Client: Our target is a DUF732 domain-containing protein from Rhodococcus. The site is mostly helical, with leucine, isoleucine and methionine side chains among polar groups. How can a nanobody cover that greasy surface while leaving the polar groups satisfied? Numbering runs sequentially along each chain, not by an antibody scheme.

Target: MAIVLGVMFLSACGSDDSAAPEATPTTTAAPTTTKKLTGDDLFVQELRNGGIFPTTSQVPLLTPLARQTCSALASTTLPDDQKFDKMVELSMILGAGKNIFDNQVTAEAYMKASIAAYCPQYLALIPA

Starting nanobody: QLQLQESGPGLVKPSETLSLTCTVSGGSVISWWYLWGWIRQPPGKGLEWIGHIFFGASTKYNPSLENRVTISVDTSKNQFSLKLSSVTAADTAVYYCARVHYETKRIDHRGQGTLVTVSS

A model of the two together, with the target as the first chain:
Amino acid sequence: MAIVLGVMFLSACGSDDSAAPEATPTTTAAPTTTKKLTGDDLFVQELRNGGIFPTTSQVPLLTPLARQTCSALASTTLPDDQKFDKMVELSMILGAGKNIFDNQVTAEAYMKASIAAYCPQYLALIPA
Amino acid sequence: QLQLQESGPGLVKPSETLSLTCTVSGGSVISWWYLWGWIRQPPGKGLEWIGHIFFGASTKYNPSLENRVTISVDTSKNQFSLKLSSVTAADTAVYYCARVHYETKRIDHRGQGTLVTVSS
């Protein structure tokens, strides 16, 4: 069972982890199902967690290369302890973030978001 | 399975622009490890590198051709293309599109090639 961590509900009550501000929109109270972010939506959330705040028009500039992260990590012959740093370097060279980022710190955030959203089995590659 | 297929006119008049397209199937032109390139072989001569491109428009061209060559990518069609301007008979060749591995600089996939003849 997945837990949705968000501020979608008004948290007028301090104890309402399911936050139910007022019982108006029946559609809002619809499924108790936990909403799971998709690859691209999760990618954007992870970018924001890492301090990158793309506009709606900037997101399509970032996702095409990020979606290829898993195949890239699986296909390279680089040692595991070099993969993350190399892909950070390449993200700056490939121009994936020319409109949004062009430095080591933000390129690292891009790569962390790419792995978290599209290739979570490789999270251990991210340096501490 | 990755395949590359050249398309375009086989006959081009002198002084005009040679234009070729490579269609990529079984893989994406958007790639971390791969460059997309063009090479050619004039009759009776060896292979000549024309240039290559990362999908994001970072290009490198053969210096002998760079004033006349443009390589571009159309990500929506999963294609990349070659334009060579001001052609002469010396540009008659078999043209190949290729995928090049960034780290090794080796071609790991190549199209079958298309003959382009420059003639009146």
């Amino acid at each position: 069972m997945a837990i949705v961590l968000g501020v979608m509900f008004l948290s007028a009550c301090g104890s309402d982890d399911s936050a139910a501000p007022e019982a108006t929109p029946t559609t809002t109270a619809a499924p108790t199902t936990t909403k799971k972010l998709t690859g691209d939506d999760l990618f954007v959330q992870e970018l924001r967690n890492g301090g990158i705040f793309p506009t709606t028009s900037q997101v399509p500039l970032l996702t095409p290369l990020a979606r290829q992260t898993c195949s890239a990590l699986a296909s390279t012959t680089l040692p595991d302890d070099q993969k993350f740093d190399k892909m950070v370097e390449l993200s700056m060279i490939l121009g994936a973030g020319k409109n949004i980022f062009d430095n080591q710190v933000t390129a690292e955030a891009y790569m962390k978001a790419s792995i978290a959203a599209y290739c979570p089995q490789y999270l251990a590659l991210i340096p501490a | 399975q990755l395949q590359l297929q050249e398309s375009g006119p086989g006959l081009v008049k002198p002084s005009e622009t040679l234009s070729l397209t490579c269609t990529v199937s079984g893989g994406s032109v958007i790639s971390w490890w791969y460059l997309w390139g063009w090479i050619r072989q004039p009759p009776g001569k060896g292979l000549e590198w024309i240039g290559h491109i990362f999908f994001g428009a970072s290009t490198k061209y053969n210096p002998s051709l760079e004033n006349r060559v443009t390589i571009s990518v159309d990500t929506s069609k999963n294609q990349f293309s070659l334009k060579l301007s001001s052609v002469t008979a010396a540009d008659t060749a078999v043209y190949y599109c290729a995928r090049v591995h960034y780290e090794t600089k080796r071609i790991d996939h190549r199209g079958q090639g298309t003959l382009v003849t420059v003639s009146s």

Consultant: We can compare each variant with the parent sequence, meaning the best design so far. All the structures and binding effects here are computed predictions rather than measurements.

Client: Does W32I, in the binder's CDR1, undermine what the parent sequence already does well?

Consultant: Yes, predicted binding falls sharply. W32 lies against target L65, Q68, A72, M87, L90, S91, Y110 and M111 and hydrogen-bonds to the L65 backbone. With isoleucine, no reliable binding arrangement emerges, probably because it offers neither the broad ring nor a side-chain donor. W32 stays.

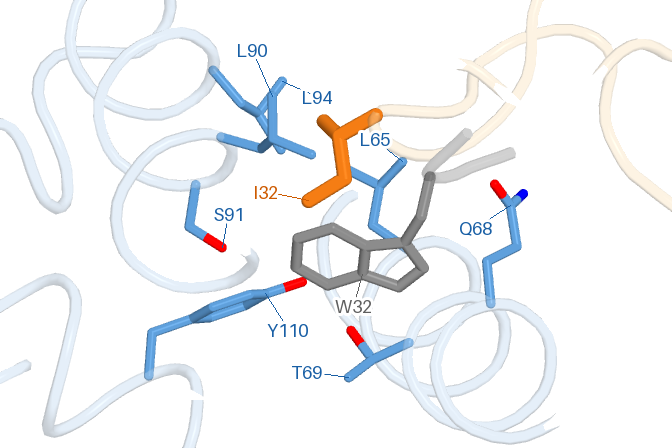
W32I near target L65, Q68 and L90, with the old side chain gray, the new one orange and target residues blue. Throughout, dashed lines are the polar contacts of just the one model drawn; the discussion ignores those that don't recur across predictions.

Client: Up, down or flat: binding after S28P in CDR1?

Consultant: Up, in the prediction, so S28P is carried forward. Either residue only grazes target Q68. Elsewhere, binder I30 loses contact with target P64 but gains a backbone hydrogen bond to Q68, while binder F54 and F55 reach target L90. Proline restricts the backbone and may help by shaping the loop.

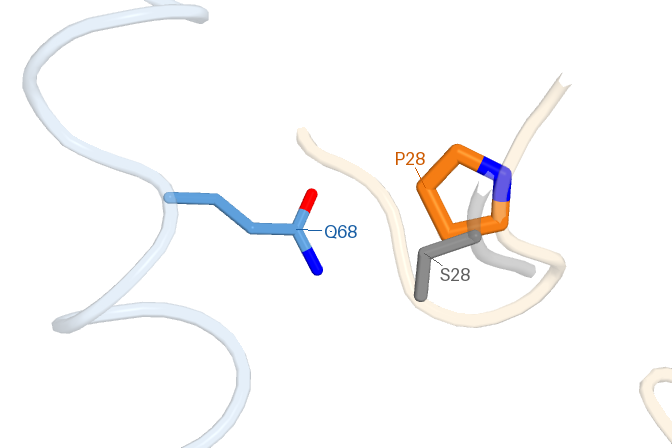
S28P beside target Q68.

Client: Do W33L in CDR1 and E103R in CDR3 bring about stronger binding?

Consultant: No, modelled binding weakens greatly. W33 hydrogen-bonds to the backbone of target A72 and contacts A72, T76, L78, K86, M87 and L90, while binder E103 forms a salt bridge with K86. The variant cannot be placed reliably. Losing the ring or putting a positive charge near lysine could be responsible.

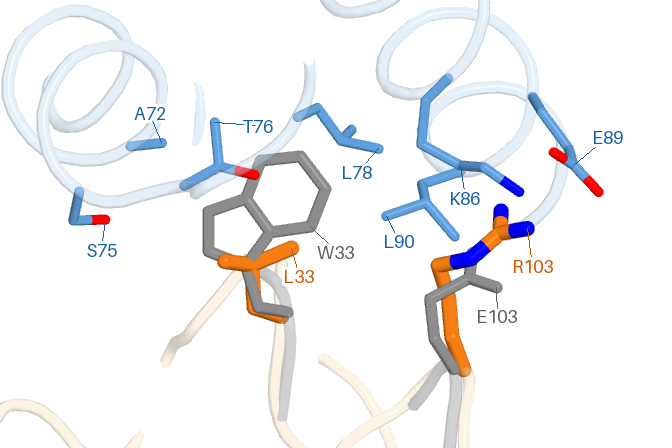
W33L and E103R laid onto the parent pose, near target A72, K86 and E89.

Client: Would W33S alone be worth keeping?

Consultant: No, predicted binding declines steeply, and no dependable complex emerges. Serine is presumably far too small to cover the patch from target A72 to L90.

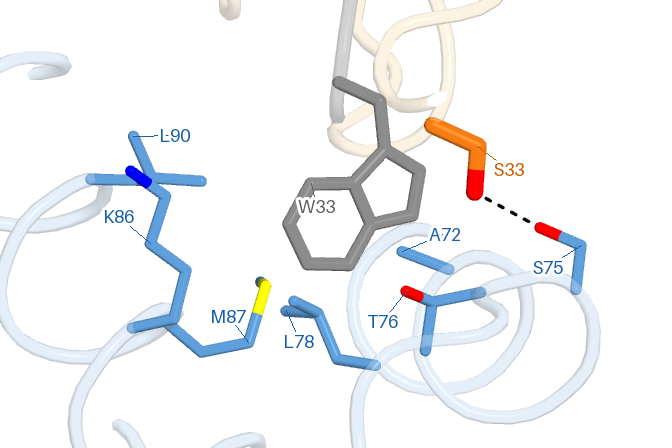
W33S near target A72, T76, M87 and L90.

Client: Tell me whether binding rises after W32S.

Consultant: No, it is predicted to fall a long way. The contacts spanning target L65 to M111 give way to an uncertain placement. Both a greasy and a polar replacement now fail, suggesting that tryptophan's size and shape matter, perhaps with its hydrogen bond.

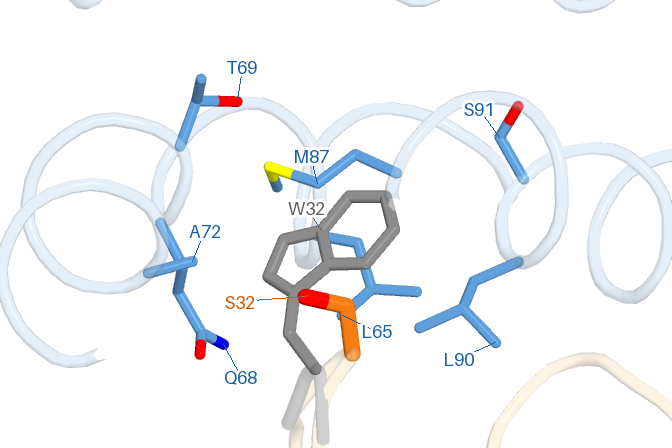
W32S laid onto the parent pose, near target L65, Q68 and M87.

Client: True or false: S31T in CDR1 would cost some binding.

Consultant: False; it gains predicted binding and joins the parent sequence. Serine only brushes target L65 and Q68, whereas threonine hydrogen-bonds to Q68. Its extra methyl group may orient the hydroxyl or simply add useful bulk.

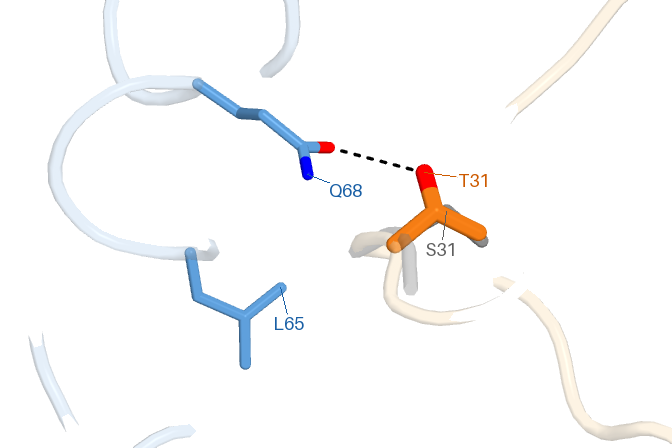
S31T beside target L65 and Q68.

Client: Do F55L in CDR2 and Y102I in CDR3 undermine the parent sequence?

Consultant: No, they build on its predicted binding, and both are kept. Binder L55 retains target L65, I93 and L94 but loses L90. Binder Y102 rests on target L90 and I93, whereas I102 merely skims L90. The binder shifts, its A57 leaving target G97 and K98, and its E103 no longer packing against K86. These losses do not explain the gain, and neither substitution can be credited alone.

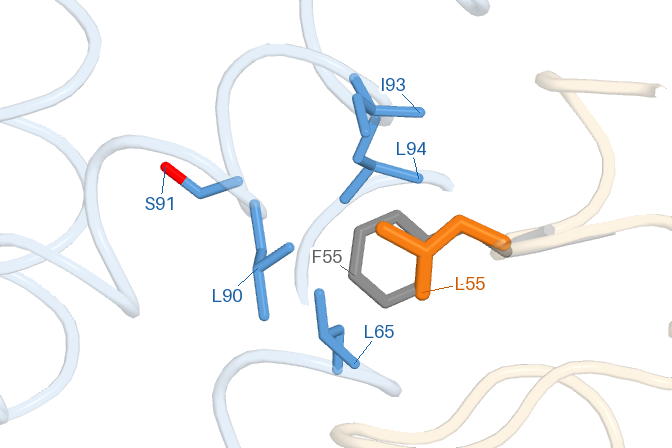
F55L near target L65, L90, I93 and L94.

Client: Is binding up, down or flat after W33F with F54L in CDR2?

Consultant: Flat, as modelled, so the parent sequence stands. F33 keeps most of tryptophan's contacts but loses target K86 and the A72 hydrogen bond. Binder L54 holds target L90 and releases I93. As the binder moves, W32 trades target S91 for Y110, and L55 gains L90. An aromatic ring seems tolerable here, though the substitutions could offset each other.

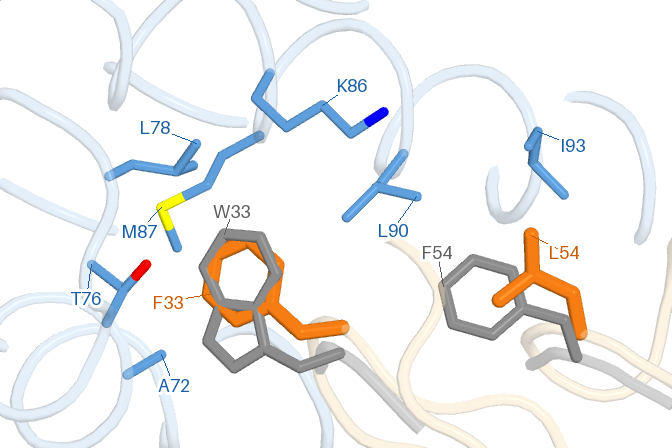
W33F and F54L near target A72, K86, L90 and I93.

Client: Does V100I in CDR3 bring about stronger binding?

Consultant: No; computed binding matches the parent sequence, and valine stays. Neither residue makes steady contact with the target, so the added carbon apparently has nothing to cover.

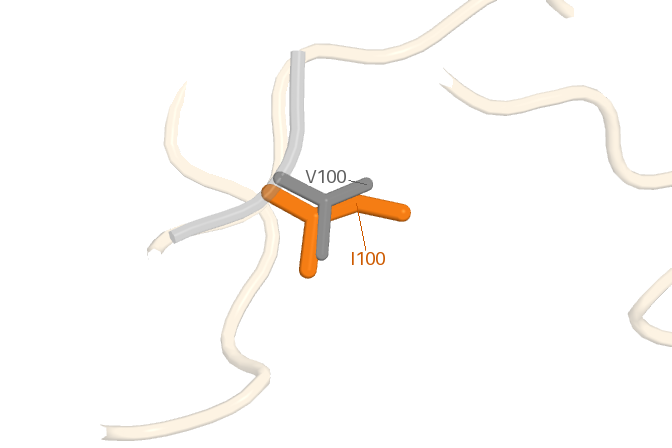
V100I, with no target residue close enough to be drawn.

Client: If I102L were adopted, would it be worth keeping?

Consultant: Not especially; predicted binding barely changes, so I102 remains. The binder shifts and leucine settles against target L90, which isoleucine only skims. Closer contact need not bring a net benefit.

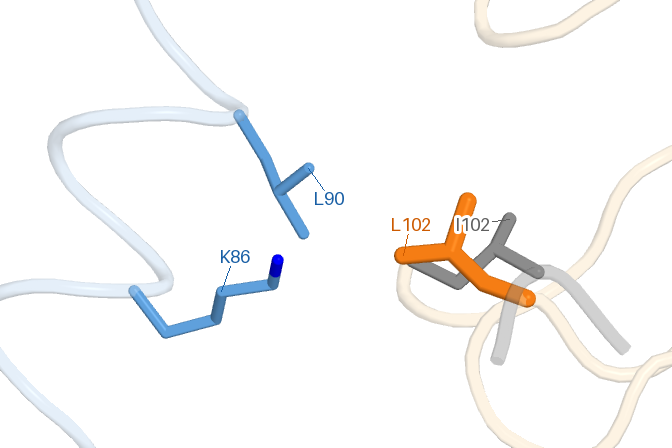
I102L near target K86 and L90.

Client: Does binding rise when W33F and I102L come together?

Consultant: No, it falls in the prediction. Binder L102 again meets target L90 in a shifted complex, but F33 loses target L78, K86 and the A72 hydrogen bond. Since I102L alone is neutral, suspicion falls on phenylalanine's smaller ring and missing NH donor, at least in this pairing.

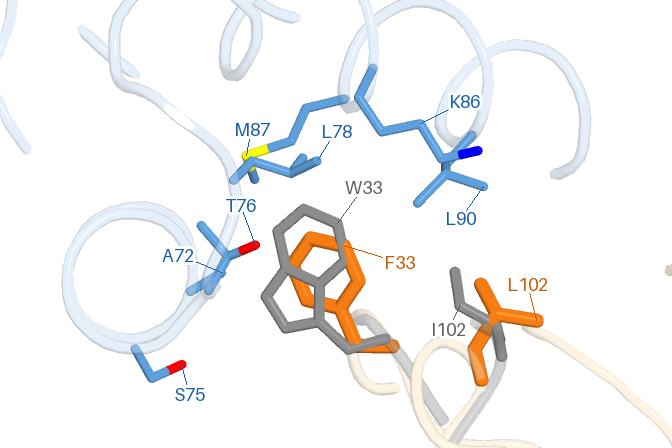
W33F and I102L near target A72, L78, K86 and L90.

Client: True or false: P28T with T31L would cost some binding.

Consultant: True, predicted binding drops. Binder position 28 still grazes target Q68, while L31 replaces the Q68 hydrogen bond with glancing contact at L65 and Q68, and the binder moves. The cause could be the missing bond, the loss of proline's rigidity, or both.

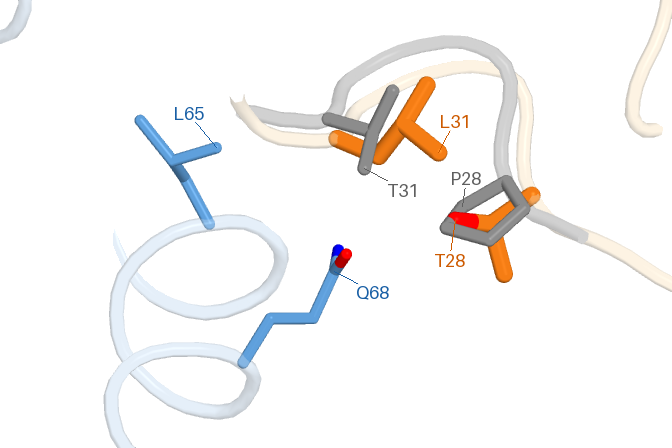
P28T and T31L near target L65 and Q68.

Client: Does W33R with I102W undermine the parent sequence?

Consultant: Yes, severely, by prediction. No trustworthy arrangement remains from which to read new contacts. Arginine brings a charge to a largely nonpolar patch beside target K86, and tryptophan at binder position 102 may crowd target L90, but their effects cannot be separated.

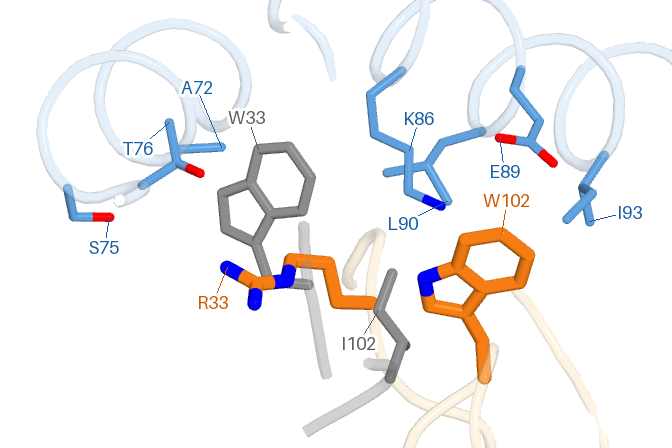
W33R and I102W near target A72, K86, L90 and I93.

Client: Up, down or flat after I30V in CDR1 and G56D in CDR2?

Consultant: Predicted binding goes down. V30 keeps target L65 and the backbone bond to Q68, and adds P64. Binder G56 hardly reaches target K98, whereas D56 contacts G95 and bonds to it backbone to backbone. The binder shifts and its E103 meets target K86, but F54 loses target L90 and I93, and L55 loses I93. Those hydrophobic losses may outweigh the additions.

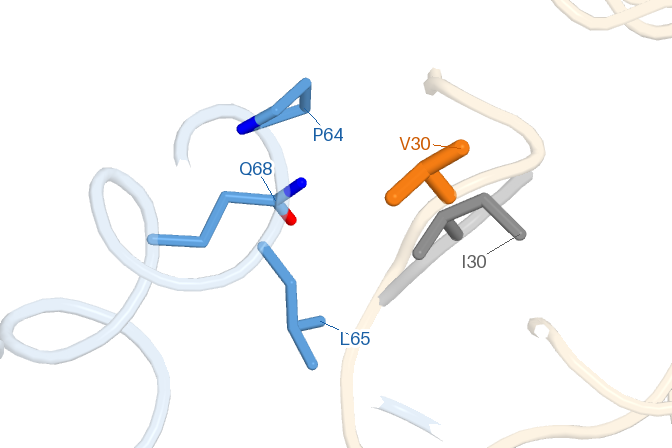
I30V near target P64, L65 and Q68.

Client: Do F54L and A57S, both in CDR2, bring about stronger binding?

Consultant: Yes, stronger binding is predicted, and both are carried forward. L54 touches target L90 and I93 more lightly than phenylalanine does, and S57, like alanine, only brushes I93 and G97. With a shift, binder L55 gains target L90 while W32 loses S91. The loop may sit more comfortably, but the contacts give no clear explanation and neither substitution is isolated.

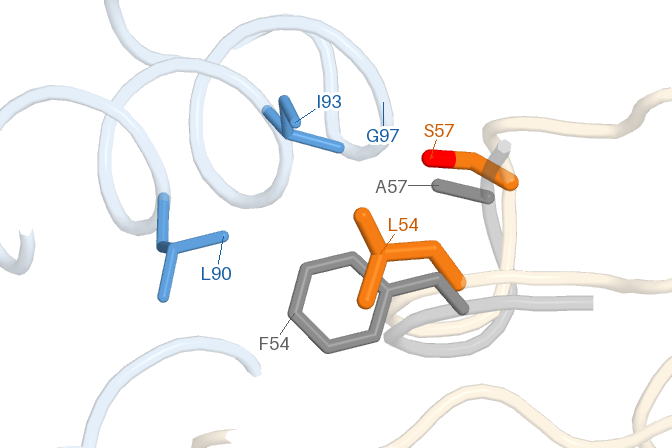
F54L and A57S near target L90, I93 and G97.

Client: Would P28L with E103T be worth adopting?

Consultant: No, expected binding declines drastically. In the parent sequence, P28 only grazes target Q68 and E103 only grazes L78, yet the variant has no reliable placement. Such light contacts do not explain this; altered loop shape or the loss of negative charge might.

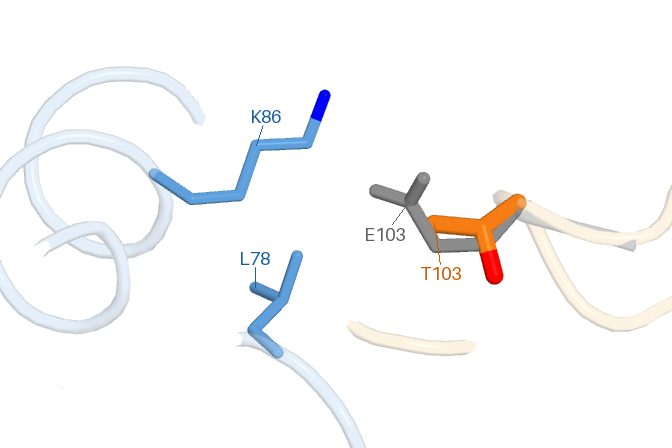
E103T laid onto the parent pose, near target L78 and K86.

Client: Tell me whether binding rises after T31L alone.

Consultant: No, it stays flat in the model, and T31 is retained. Leucine gives up the hydrogen bond to target Q68 for light contact with L65 and Q68, so that bond looks dispensable here. This hints that P28T drives the loss when paired with T31L, although the parent sequence differs.

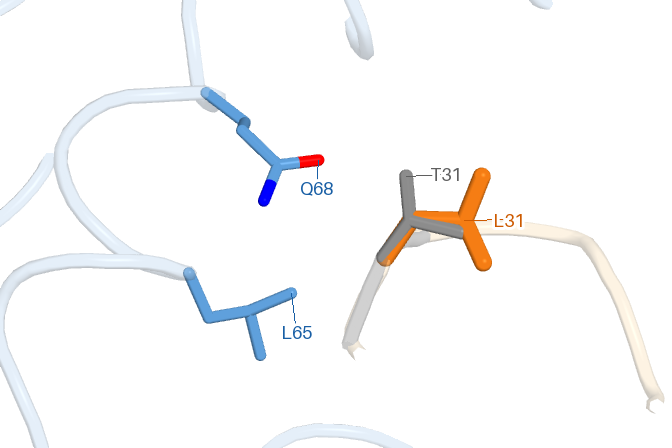
T31L beside target L65 and Q68.

Client: Which design comes out best overall?

Consultant: The one carrying S28P, S31T, F54L, F55L, A57S and Y102I. Its predicted binding is far better than the starting nanobody's, and its interface is modelled with confidence.

Final nanobody: QLQLQESGPGLVKPSETLSLTCTVSGGPVITWWYLWGWIRQPPGKGLEWIGHILLGSSTKYNPSLENRVTISVDTSKNQFSLKLSSVTAADTAVYYCARVHIETKRIDHRGQGTLVTVSS

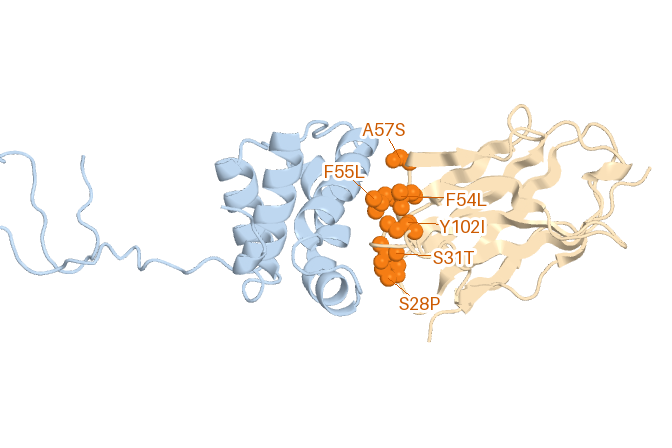
The whole final complex, with the target pale blue, the binder pale orange and side chains that differ from the start as orange spheres.

Client: So what does this target want from a binder?

Consultant: The predictions favor tryptophans at binder positions 32 and 33, covering the surface around target A72, M87 and L90 while hydrogen-bonding to the backbone at L65 and A72. Beside them, they favor proline at 28, with I30 against target L65 and its backbone bonded to Q68. Threonine at 31 improves on serine, and leucine can match it.

Around that core, they favor medium aliphatic side chains: L55 against target L65, L90 and I93, isoleucine or leucine at 102 near L90, and L54 accompanied by a small polar S57. The gains there come from paired substitutions, so individual credit is uncertain.

They argue against small or aliphatic replacements for either tryptophan, and phenylalanine at 33 at best breaks even. On the weaker evidence of paired substitutions, they also discourage arginine at 33, replacing P28 or E103, and combining I30V with G56D.